# Mutations at the interface between a nanobody and a bacterial ASCH domain

The nanobody covers a mixed surface on a bacterial ASCH domain-containing protein: a helix presenting tryptophan and methionine, flanked by loops bearing basic residues, glycines, prolines and isoleucines.

Target sequence: MGQWLLVRQKSTGKAEPEKIYKGVGAMKAITIREPWASMIADGKKMIEVRTWKTRHRGKLLLCAGKRKPGPLAGLAFAVADLADVRPLRPTDRNKTGGIFIPGAYAWVLSNIKKIQPFPARGWPGIFDHPIN

Starting nanobody: QVQLQESGGGLVQAGGSLRLSCAVSGSSVDFIVTGWYRQAPGKQREFVASITSGGSTNYRDSVKGRFTISRDNAKNTVYLQMNSLKPEDTAVYYCNADGYRGIGPGSYADYWGQGTQVTVSS

Folding the sequences together gives this model.
């Protein structure tokens, strides 16, 4: 799935040589700033912390923000399953990278698979990222 | 009110060592990740090393085995031991502390020090 790097999300100019089913060619994505993105990639963090919740479940493209320097900054670096969104517990601290915010939500990531990183512009919230 | 105070920079011969310190003062903010970044003239600031409150470390590949980050929680201070220094390590080194303060918008606590110069002569 993450092997669509050769076909850019902006389809200006040249026609696409292969007929891939359009209309369903986007994946939900989120932006996570460094150093938290690198912790996910290293298996040191598997719960993302947000002050808001979503009904989305399933595939989630993980992008690292550019605001703070880091090995993954500005890149999409993994695909995970968003398995659950629930109230954050103090006992989650060892899976969040140490983060605990009373009243926040735990976004539980499973099946985190690193991909060949590629440049991706991050946006606030959950956004659609083209897949080709 | 939060301040990060770097110290320990200076001029050193290639192959030499320096230890940088970063003391965090002035707040009850819960900093979860503290680390070092550097910026050479004409280059973008780059990540060097980080340490979590739980002791997990991460390093830029080019400094692995030469630099060691550590934390003294009693002094609220983070250290960067830099060994086998090379001229390419010459830069201004910045301490950074990242974490959360409270809940809701603006709860991020991302603070930077003023920087300390490290110059490695050949």
């Amino acid at each position: 799935m993450g092997q669509w790097l050769l076909v850019r999300q902006k389809s200006t100019g040249k026609a696409e040589p292969e007929k891939i089913y359009k209309g369903v060619g986007a994946m939900k994505a989120i932006t996570i700033r460094e150093p938290w993105a690198s912790m996910i990639a290293d298996g040191k963090k598997m719960i993302e912390v947000r002050t808001w919740k979503t009904r989305h479940r399933g595939k989630l493209l993980l992008c690292a923000g550019k605001r703070k320097p880091g090995p993954l900054a500005g890149l999409a670096f993994a695909v995970a399953d968003l398995a659950d969104v629930r109230p954050l517990r103090p006992t989650d601290r060892n899976k969040t990278g140490g983060i605990f915010i009373p009243g926040a939500y735990a976004w539980v990531l499973s099946n985190i698979k690193k991909i060949q990183p590629f440049p991706a512009r991050g946006w606030p919230g959950i956004f659609d990222h083209p897949i080709n | 009110q939060v301040q990060l105070q770097e110290s320990g920079g200076g001029l050193v011969q290639a192959g030499g060592s320096l230890r940088l310190s970063c003391a965090v003062s002035g707040s009850s903010v819960d900093f979860i990740v503290t680390g070092w970044y550097r910026q050479a003239p004409g280059k973008q600031r780059e990540f060097v090393a980080s340490i979590t409150s739980g002791g997990s470390t991460n390093y830029r590949d080019s400094v692995k085995g030469r630099f060691t980050i550590s934390r003294d929680n009693a002094k609220n201070t983070v250290y960067l031991q830099m060994n086998s220094l090379k001229p390419e390590d010459t830069a201004v080194y910045y301490c950074n502390a990242d974490g959360y303060r409270g809940i809701g918008p603006g709860s991020y606590a991302d603070y930077w020090g003023q920087g300390t110069q490290v110059t490695v002569s050949s």

Residues are numbered sequentially along each chain, not by an antibody scheme. Initially, binder Ile32 and Val33 in CDR1 rest against target Trp36, CDR2 meets target Met39 and Lys44, and CDR3 reaches target Arg33, Lys68, Ile99 and Ile101. All structures and effects come from comparing computed models, not from measurements. Each variant is judged against its parent, the best design so far.

## 1. Asp30→Arg

Asp30→Arg in CDR1 is predicted to weaken binding and is discarded. The aspartate only grazes target Arg93, and the variant cannot be placed confidently on the target. Repulsion between the arginines is a plausible but unconfirmed cause.

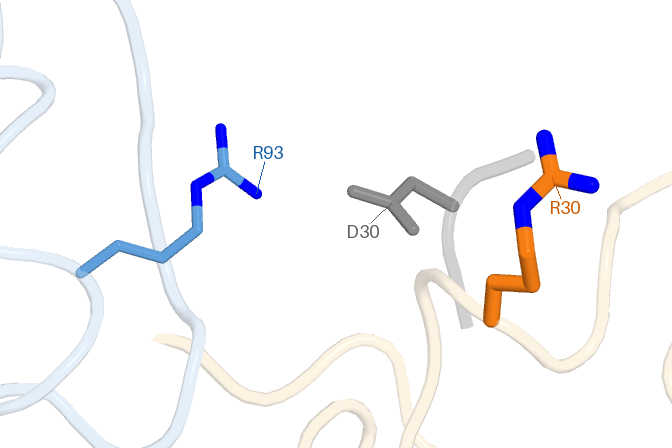
Asp30→Arg near target Arg93, overlaid on the parent's pose, with the old side chain gray, the new one orange and target residues blue. The close-ups each come from a single predicted structure, whose polar contacts are dashed; the discussion ignores those that don't recur across predictions.

## 2. Asn96→Gln

With Asn96→Gln in CDR3, computed binding goes down, so the parent stays. The asparagine hydrogen-bonds to target Lys68, whereas the variant has no reliable pose. Glutamine offers the same amide on a longer chain, which suggests that reach matters here.

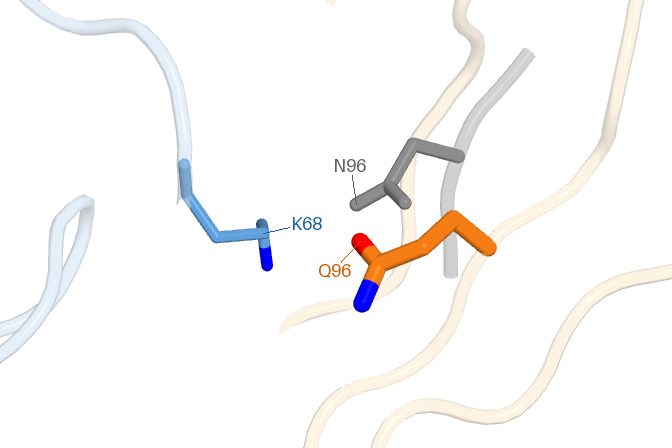
Asn96→Gln beside target Lys68.

## 3. Tyr100→Asp

Tyr100→Asp in CDR3 is predicted to diminish binding and is dropped. The tyrosine lies against target Ile99 and Ile101, a nonpolar patch that a short, charged side chain probably suits poorly. The variant's placement is too uncertain to show new contacts.

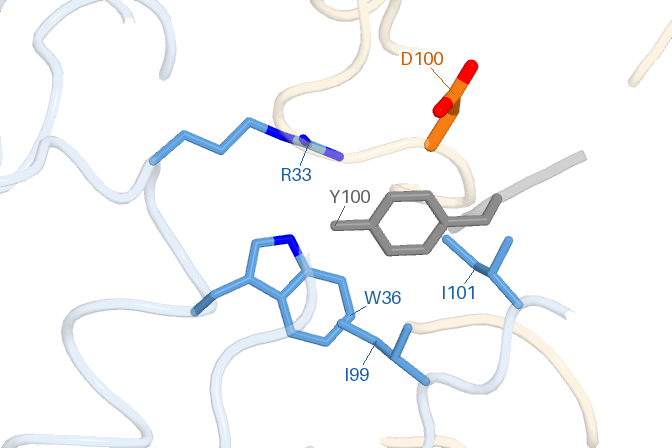
Tyr100→Asp overlaid on the parent's pose, with target Arg33, Trp36, Ile99 and Ile101.

## 4. Asn58→Leu/Gly102→Pro/Tyr108→Phe

Asn58→Leu/Gly102→Pro/Tyr108→Phe is predicted to strengthen binding and becomes the parent. In CDR2, Leu58 packs against target Ser38, which the asparagine only skimmed. In CDR3, Pro102 meets target Thr51, whereas the glycine brushed target Ile101, and Phe108 keeps the tyrosine's contact with target Arg33.

Binder Tyr100 gains a hydrogen bond to target Glu48, while binder Asp110 loses its salt bridge to target Arg67. Closer packing and a stiffer loop may contribute, but no single mutation can be credited.

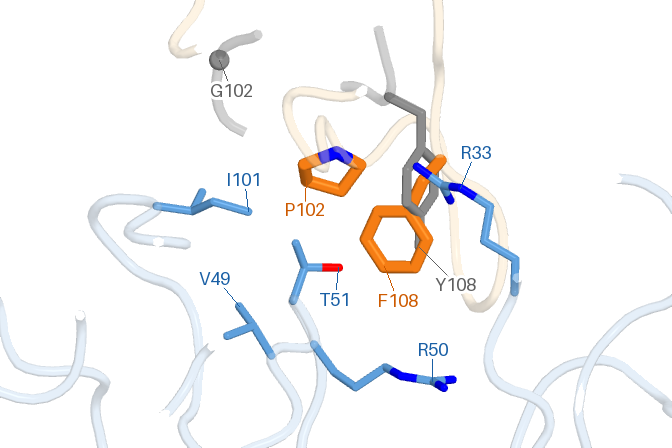
Tyr108→Phe and Gly102→Pro with target Arg33, Thr51 and Ile101.

## 5. Asp98→Glu

Asp98→Glu in CDR3 is predicted to boost binding greatly and is carried forward. Glutamate keeps the salt bridges to target Arg33 and Lys68, packs against that arginine and adds a hydrogen bond to target Trp36. Its extra methylene apparently lets the carboxylate serve this whole cluster.

Elsewhere, binder Gly54 forms a backbone hydrogen bond with target Gly98, and binder Phe108 and Asp110 settle against target Ile101 and Lys68, respectively. Binder Tyr100 gives up its contacts with target Trp36, Glu48 and Val49.

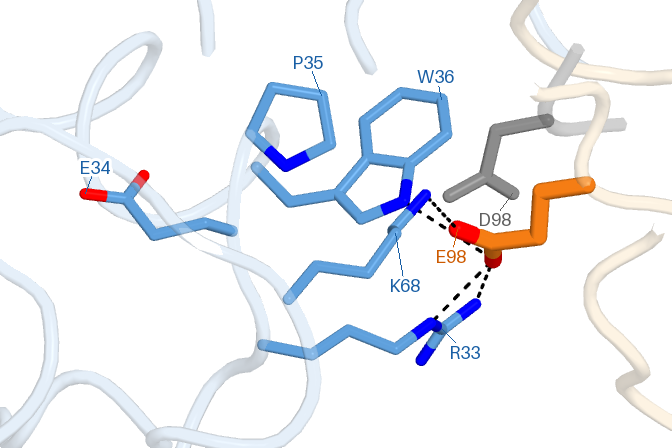
Asp98→Glu among target Arg33, Trp36 and Lys68.

## 6. Ile32→Leu

Computed binding goes down sharply with Ile32→Leu in CDR1, and isoleucine is retained. It sits against target Trp36 and Ile99, while the leucine variant yields no dependable pose. The residues are isomers, so the site seems to depend on side-chain shape as well as hydrophobicity.

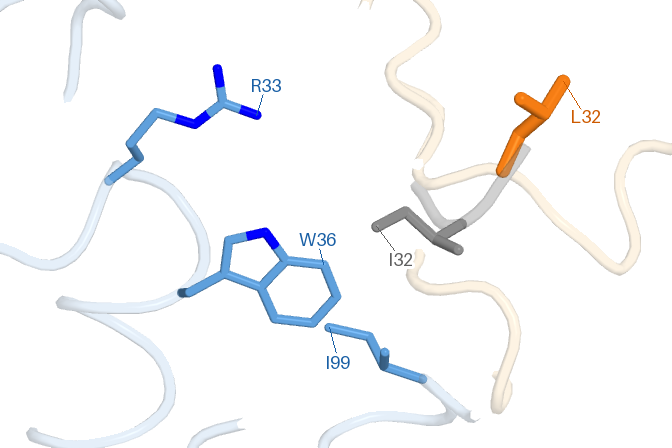
Ile32→Leu with target Arg33, Trp36 and Ile99.

## 7. Ser56→Trp

Ser56→Trp in CDR2 leaves computed binding about the same, and the parent stands. The serine has only glancing contacts, whereas tryptophan covers target Ser38, Met39 and Lys44 and hydrogen-bonds to target Asp42. Binder Tyr37 also gains contact with target Lys68. However, the backbone hydrogen bond between binder Thr57 and target Lys44 disappears, which may offset these gains.

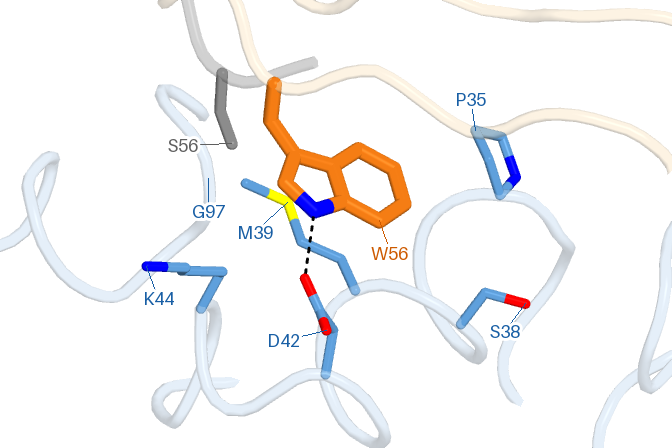
Ser56→Trp with target Ser38, Met39, Asp42 and Lys44.

## 8. Gly54→Ile

With Gly54→Ile in CDR2, computed binding goes up, giving a new parent. The glycine's backbone hydrogen bond to target Gly98 gives way to packing against target Asn94, Gly97 and Gly98. Glycines leave the target backbone exposed, and a branched nonpolar side chain plausibly covers it well.

Binder Phe47, in the framework, gains contact with target Gly70, as does binder Leu58 with target Met39. Binder Thr52 releases target Gly97, and binder Glu98 stops packing against target Arg33 but keeps the salt bridge.

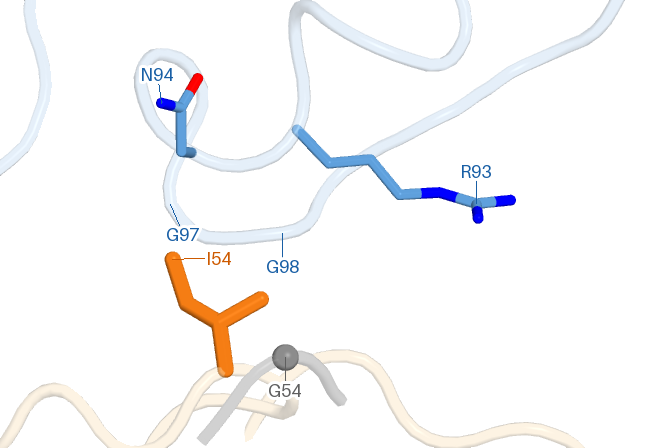
Gly54→Ile beside target Arg93, Asn94, Gly97 and Gly98.

## 9. Gly106→Ala

Gly106→Ala in CDR3 leaves predicted binding essentially unchanged and is not adopted. The glycine scarcely reaches target Thr51 and Ile101, and alanine makes no persistent contact, consistent with a position at the margin of the interface.

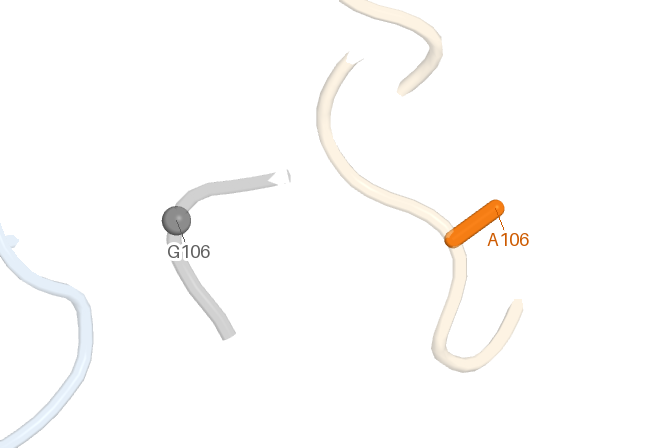
Gly106→Ala, with the parent overlaid on the variant's pose and no target residue near enough to draw.

## 10. Ile54→Gly/Glu98→Asp/Ser107→Gly

Ile54→Gly/Glu98→Asp/Ser107→Gly is predicted to weaken binding substantially and is rejected. The pose shifts, and binder position 54 loses its hold on target Asn94, Gly97 and Gly98. Binder Asp98 keeps the salt bridges but touches target Trp36 without a hydrogen bond. Binder position 107 has no stable contact before or after. Reversing two individually favorable mutations probably explains the loss, although a contribution from Gly107 cannot be excluded.

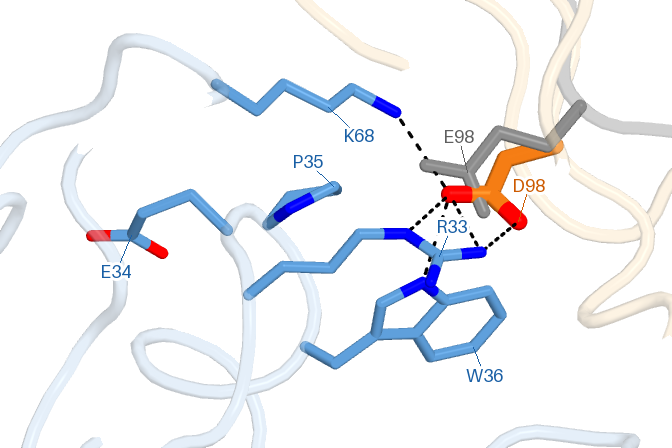
Glu98→Asp among target Arg33, Trp36 and Lys68.

## 11. Thr52→Val/Ile54→Val/Leu58→Gln

For Thr52→Val/Ile54→Val/Leu58→Gln, all in CDR2, computed binding goes down steeply, and the parent is kept. Binder Val52 still touches target Trp36 and Met39. Binder Gln58 preserves contact with target Ser38 and Met39 and adds a hydrogen bond to target Asp42, while the shorter Val54 no longer reaches target Asn94. These modest differences do not explain so large a drop.

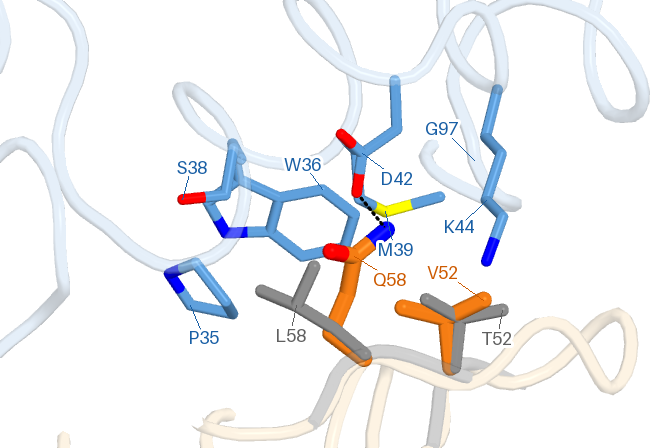
Leu58→Gln and Thr52→Val with target Trp36, Ser38, Met39 and Asp42.

## 12. Glu98→Tyr

Glu98→Tyr is predicted to diminish binding greatly, so glutamate stays. The ring lies against target Arg33 and Trp36, but the salt bridges to target Arg33 and Lys68 vanish, along with the hydrogen bond to the tryptophan. A new salt bridge from binder Asp110 to target Arg33 appears insufficient to compensate. Aromatic packing seems a poor substitute for negative charge here.

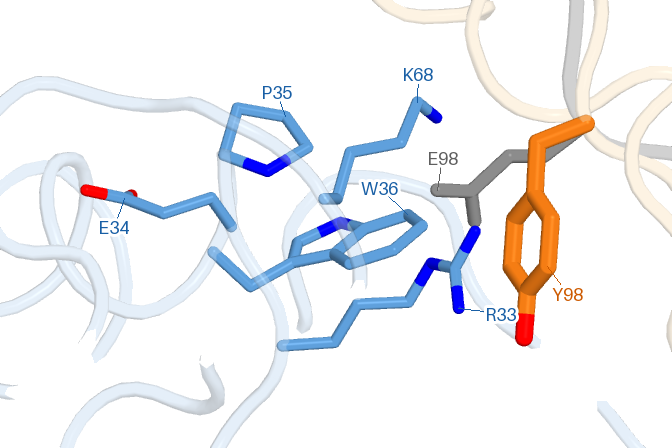
Glu98→Tyr among target Arg33, Trp36 and Lys68.

## 13. Thr57→Gln/Glu98→Phe/Tyr100→Lys

Thr57→Gln/Glu98→Phe/Tyr100→Lys is predicted to weaken binding markedly and is set aside. Binder Gln57 preserves the backbone hydrogen bond to target Lys44. Binder Phe98 touches target Arg33 but lacks the glutamate's polar bonds, and binder Lys100 loses the tyrosine's contact with target Ile101. The loss of the carboxylate echoes variant 12, though its share cannot be separated.

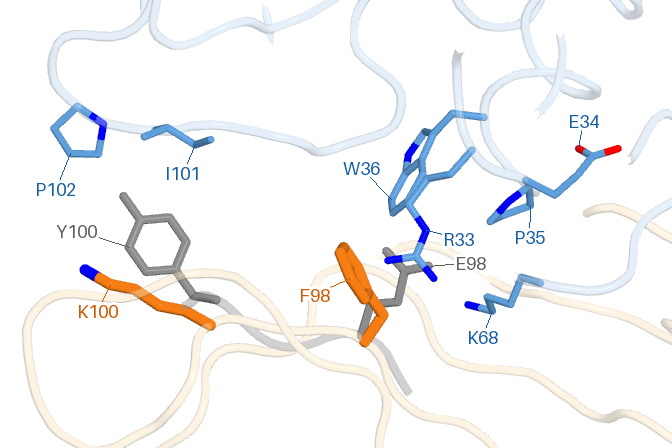
Glu98→Phe and Tyr100→Lys with target Arg33, Trp36, Lys68 and Ile101.

## 14. Ser53→Thr/Thr57→Ser/Asn96→Lys

With Ser53→Thr/Thr57→Ser/Asn96→Lys, computed binding goes far down, and the parent remains. In the parent, Ser53 skims target Gly97 and Gly98, Thr57 has its backbone bond to target Lys44, and Asn96 bonds to target Lys68. The variant has no trustworthy pose. Placing a lysine beside target Lys68 could cause repulsion, but the CDR2 mutations may also matter.

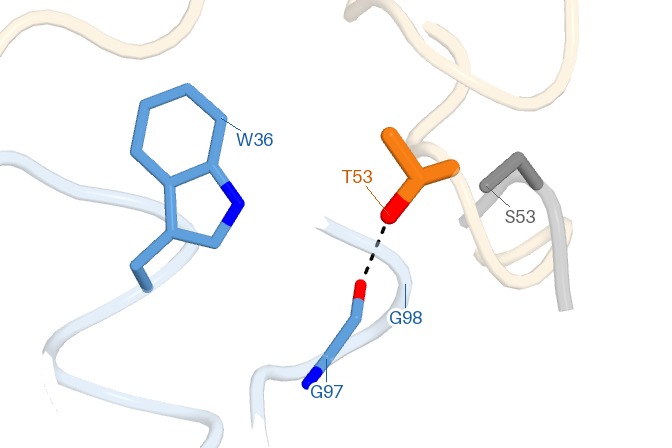
Ser53→Thr near target Trp36, Gly97 and Gly98.

## 15. Thr52→Gln/Ile54→Pro/Phe108→Tyr

Thr52→Gln/Ile54→Pro/Phe108→Tyr is predicted to diminish binding severely and is discarded. In a shifted pose, binder position 52 moves from target Trp36 and Met39 to target Phe100, and Pro54 meets target Arg93 instead of the glycine loop. Binder Tyr108 retains target Arg33 but loses Ile99 and Ile101, and binder Ile32 leaves target Trp36 and Ile99. A longer side chain and a backbone-restricting proline may together disturb the fit of CDR2.

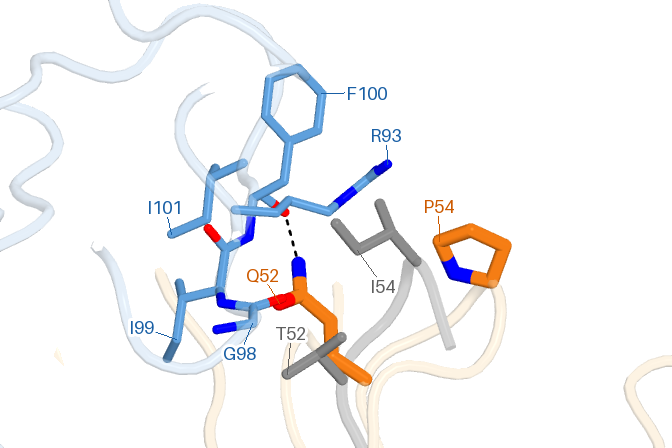
Thr52→Gln and Ile54→Pro, with the parent overlaid on the variant's pose, near target Arg93, Gly98 and Phe100.

## 16. Leu58→Phe/Tyr100→Thr/Gly106→Arg

Leu58→Phe/Tyr100→Thr/Gly106→Arg is predicted to weaken binding greatly and is not kept. Binder Phe58 touches target Ser38 but not Met39, Thr100 still meets target Ile101, and Arg106 finds no lasting partner. Binder Phe47 also loses target Gly70 and Pro71. Reduced nonpolar packing may be responsible, but it cannot be traced to one mutation.

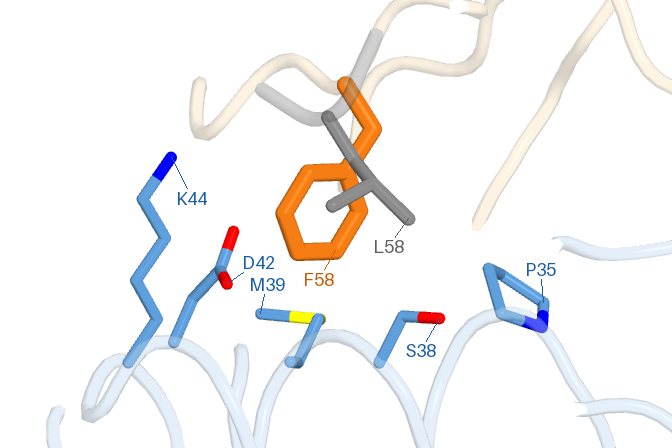
Leu58→Phe with target Pro35, Ser38 and Met39.

## What the target favors

The best design is variant 8, which carries Gly54→Ile/Asn58→Leu/Asp98→Glu/Gly102→Pro/Tyr108→Phe. Its interface is modelled confidently, and it is predicted to bind far more strongly than the starting nanobody.

Final nanobody: QVQLQESGGGLVQAGGSLRLSCAVSGSSVDFIVTGWYRQAPGKQREFVASITSIGSTLYRDSVKGRFTISRDNAKNTVYLQMNSLKPEDTAVYYCNAEGYRPIGPGSFADYWGQGTQVTVSS

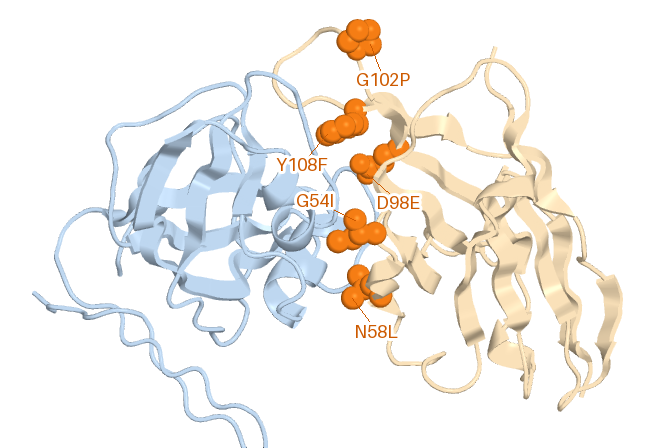
The final complex, with the target pale blue, the binder pale orange and side chains that differ from the start as orange spheres.

The predictions favor glutamate at binder position 98, where it reaches target Arg33, Lys68 and Trp36. Around it, they favor closely fitted nonpolar side chains: binder Ile32 against target Trp36 and Ile99, and binder Ile54 over target Asn94, Gly97 and Gly98. They also support keeping binder Asn96 for target Lys68 and binder Tyr100 for target Ile101. Binder Leu58, Pro102 and Phe108 are supported only as a group.

On the binder, the predictions argue against a shorter or aromatic residue at 98, leucine at 32, a longer amide at 96, aspartate at 100 and arginine at 30. Added bulk at 56 or 106 shows no computed benefit, even where it creates new contacts.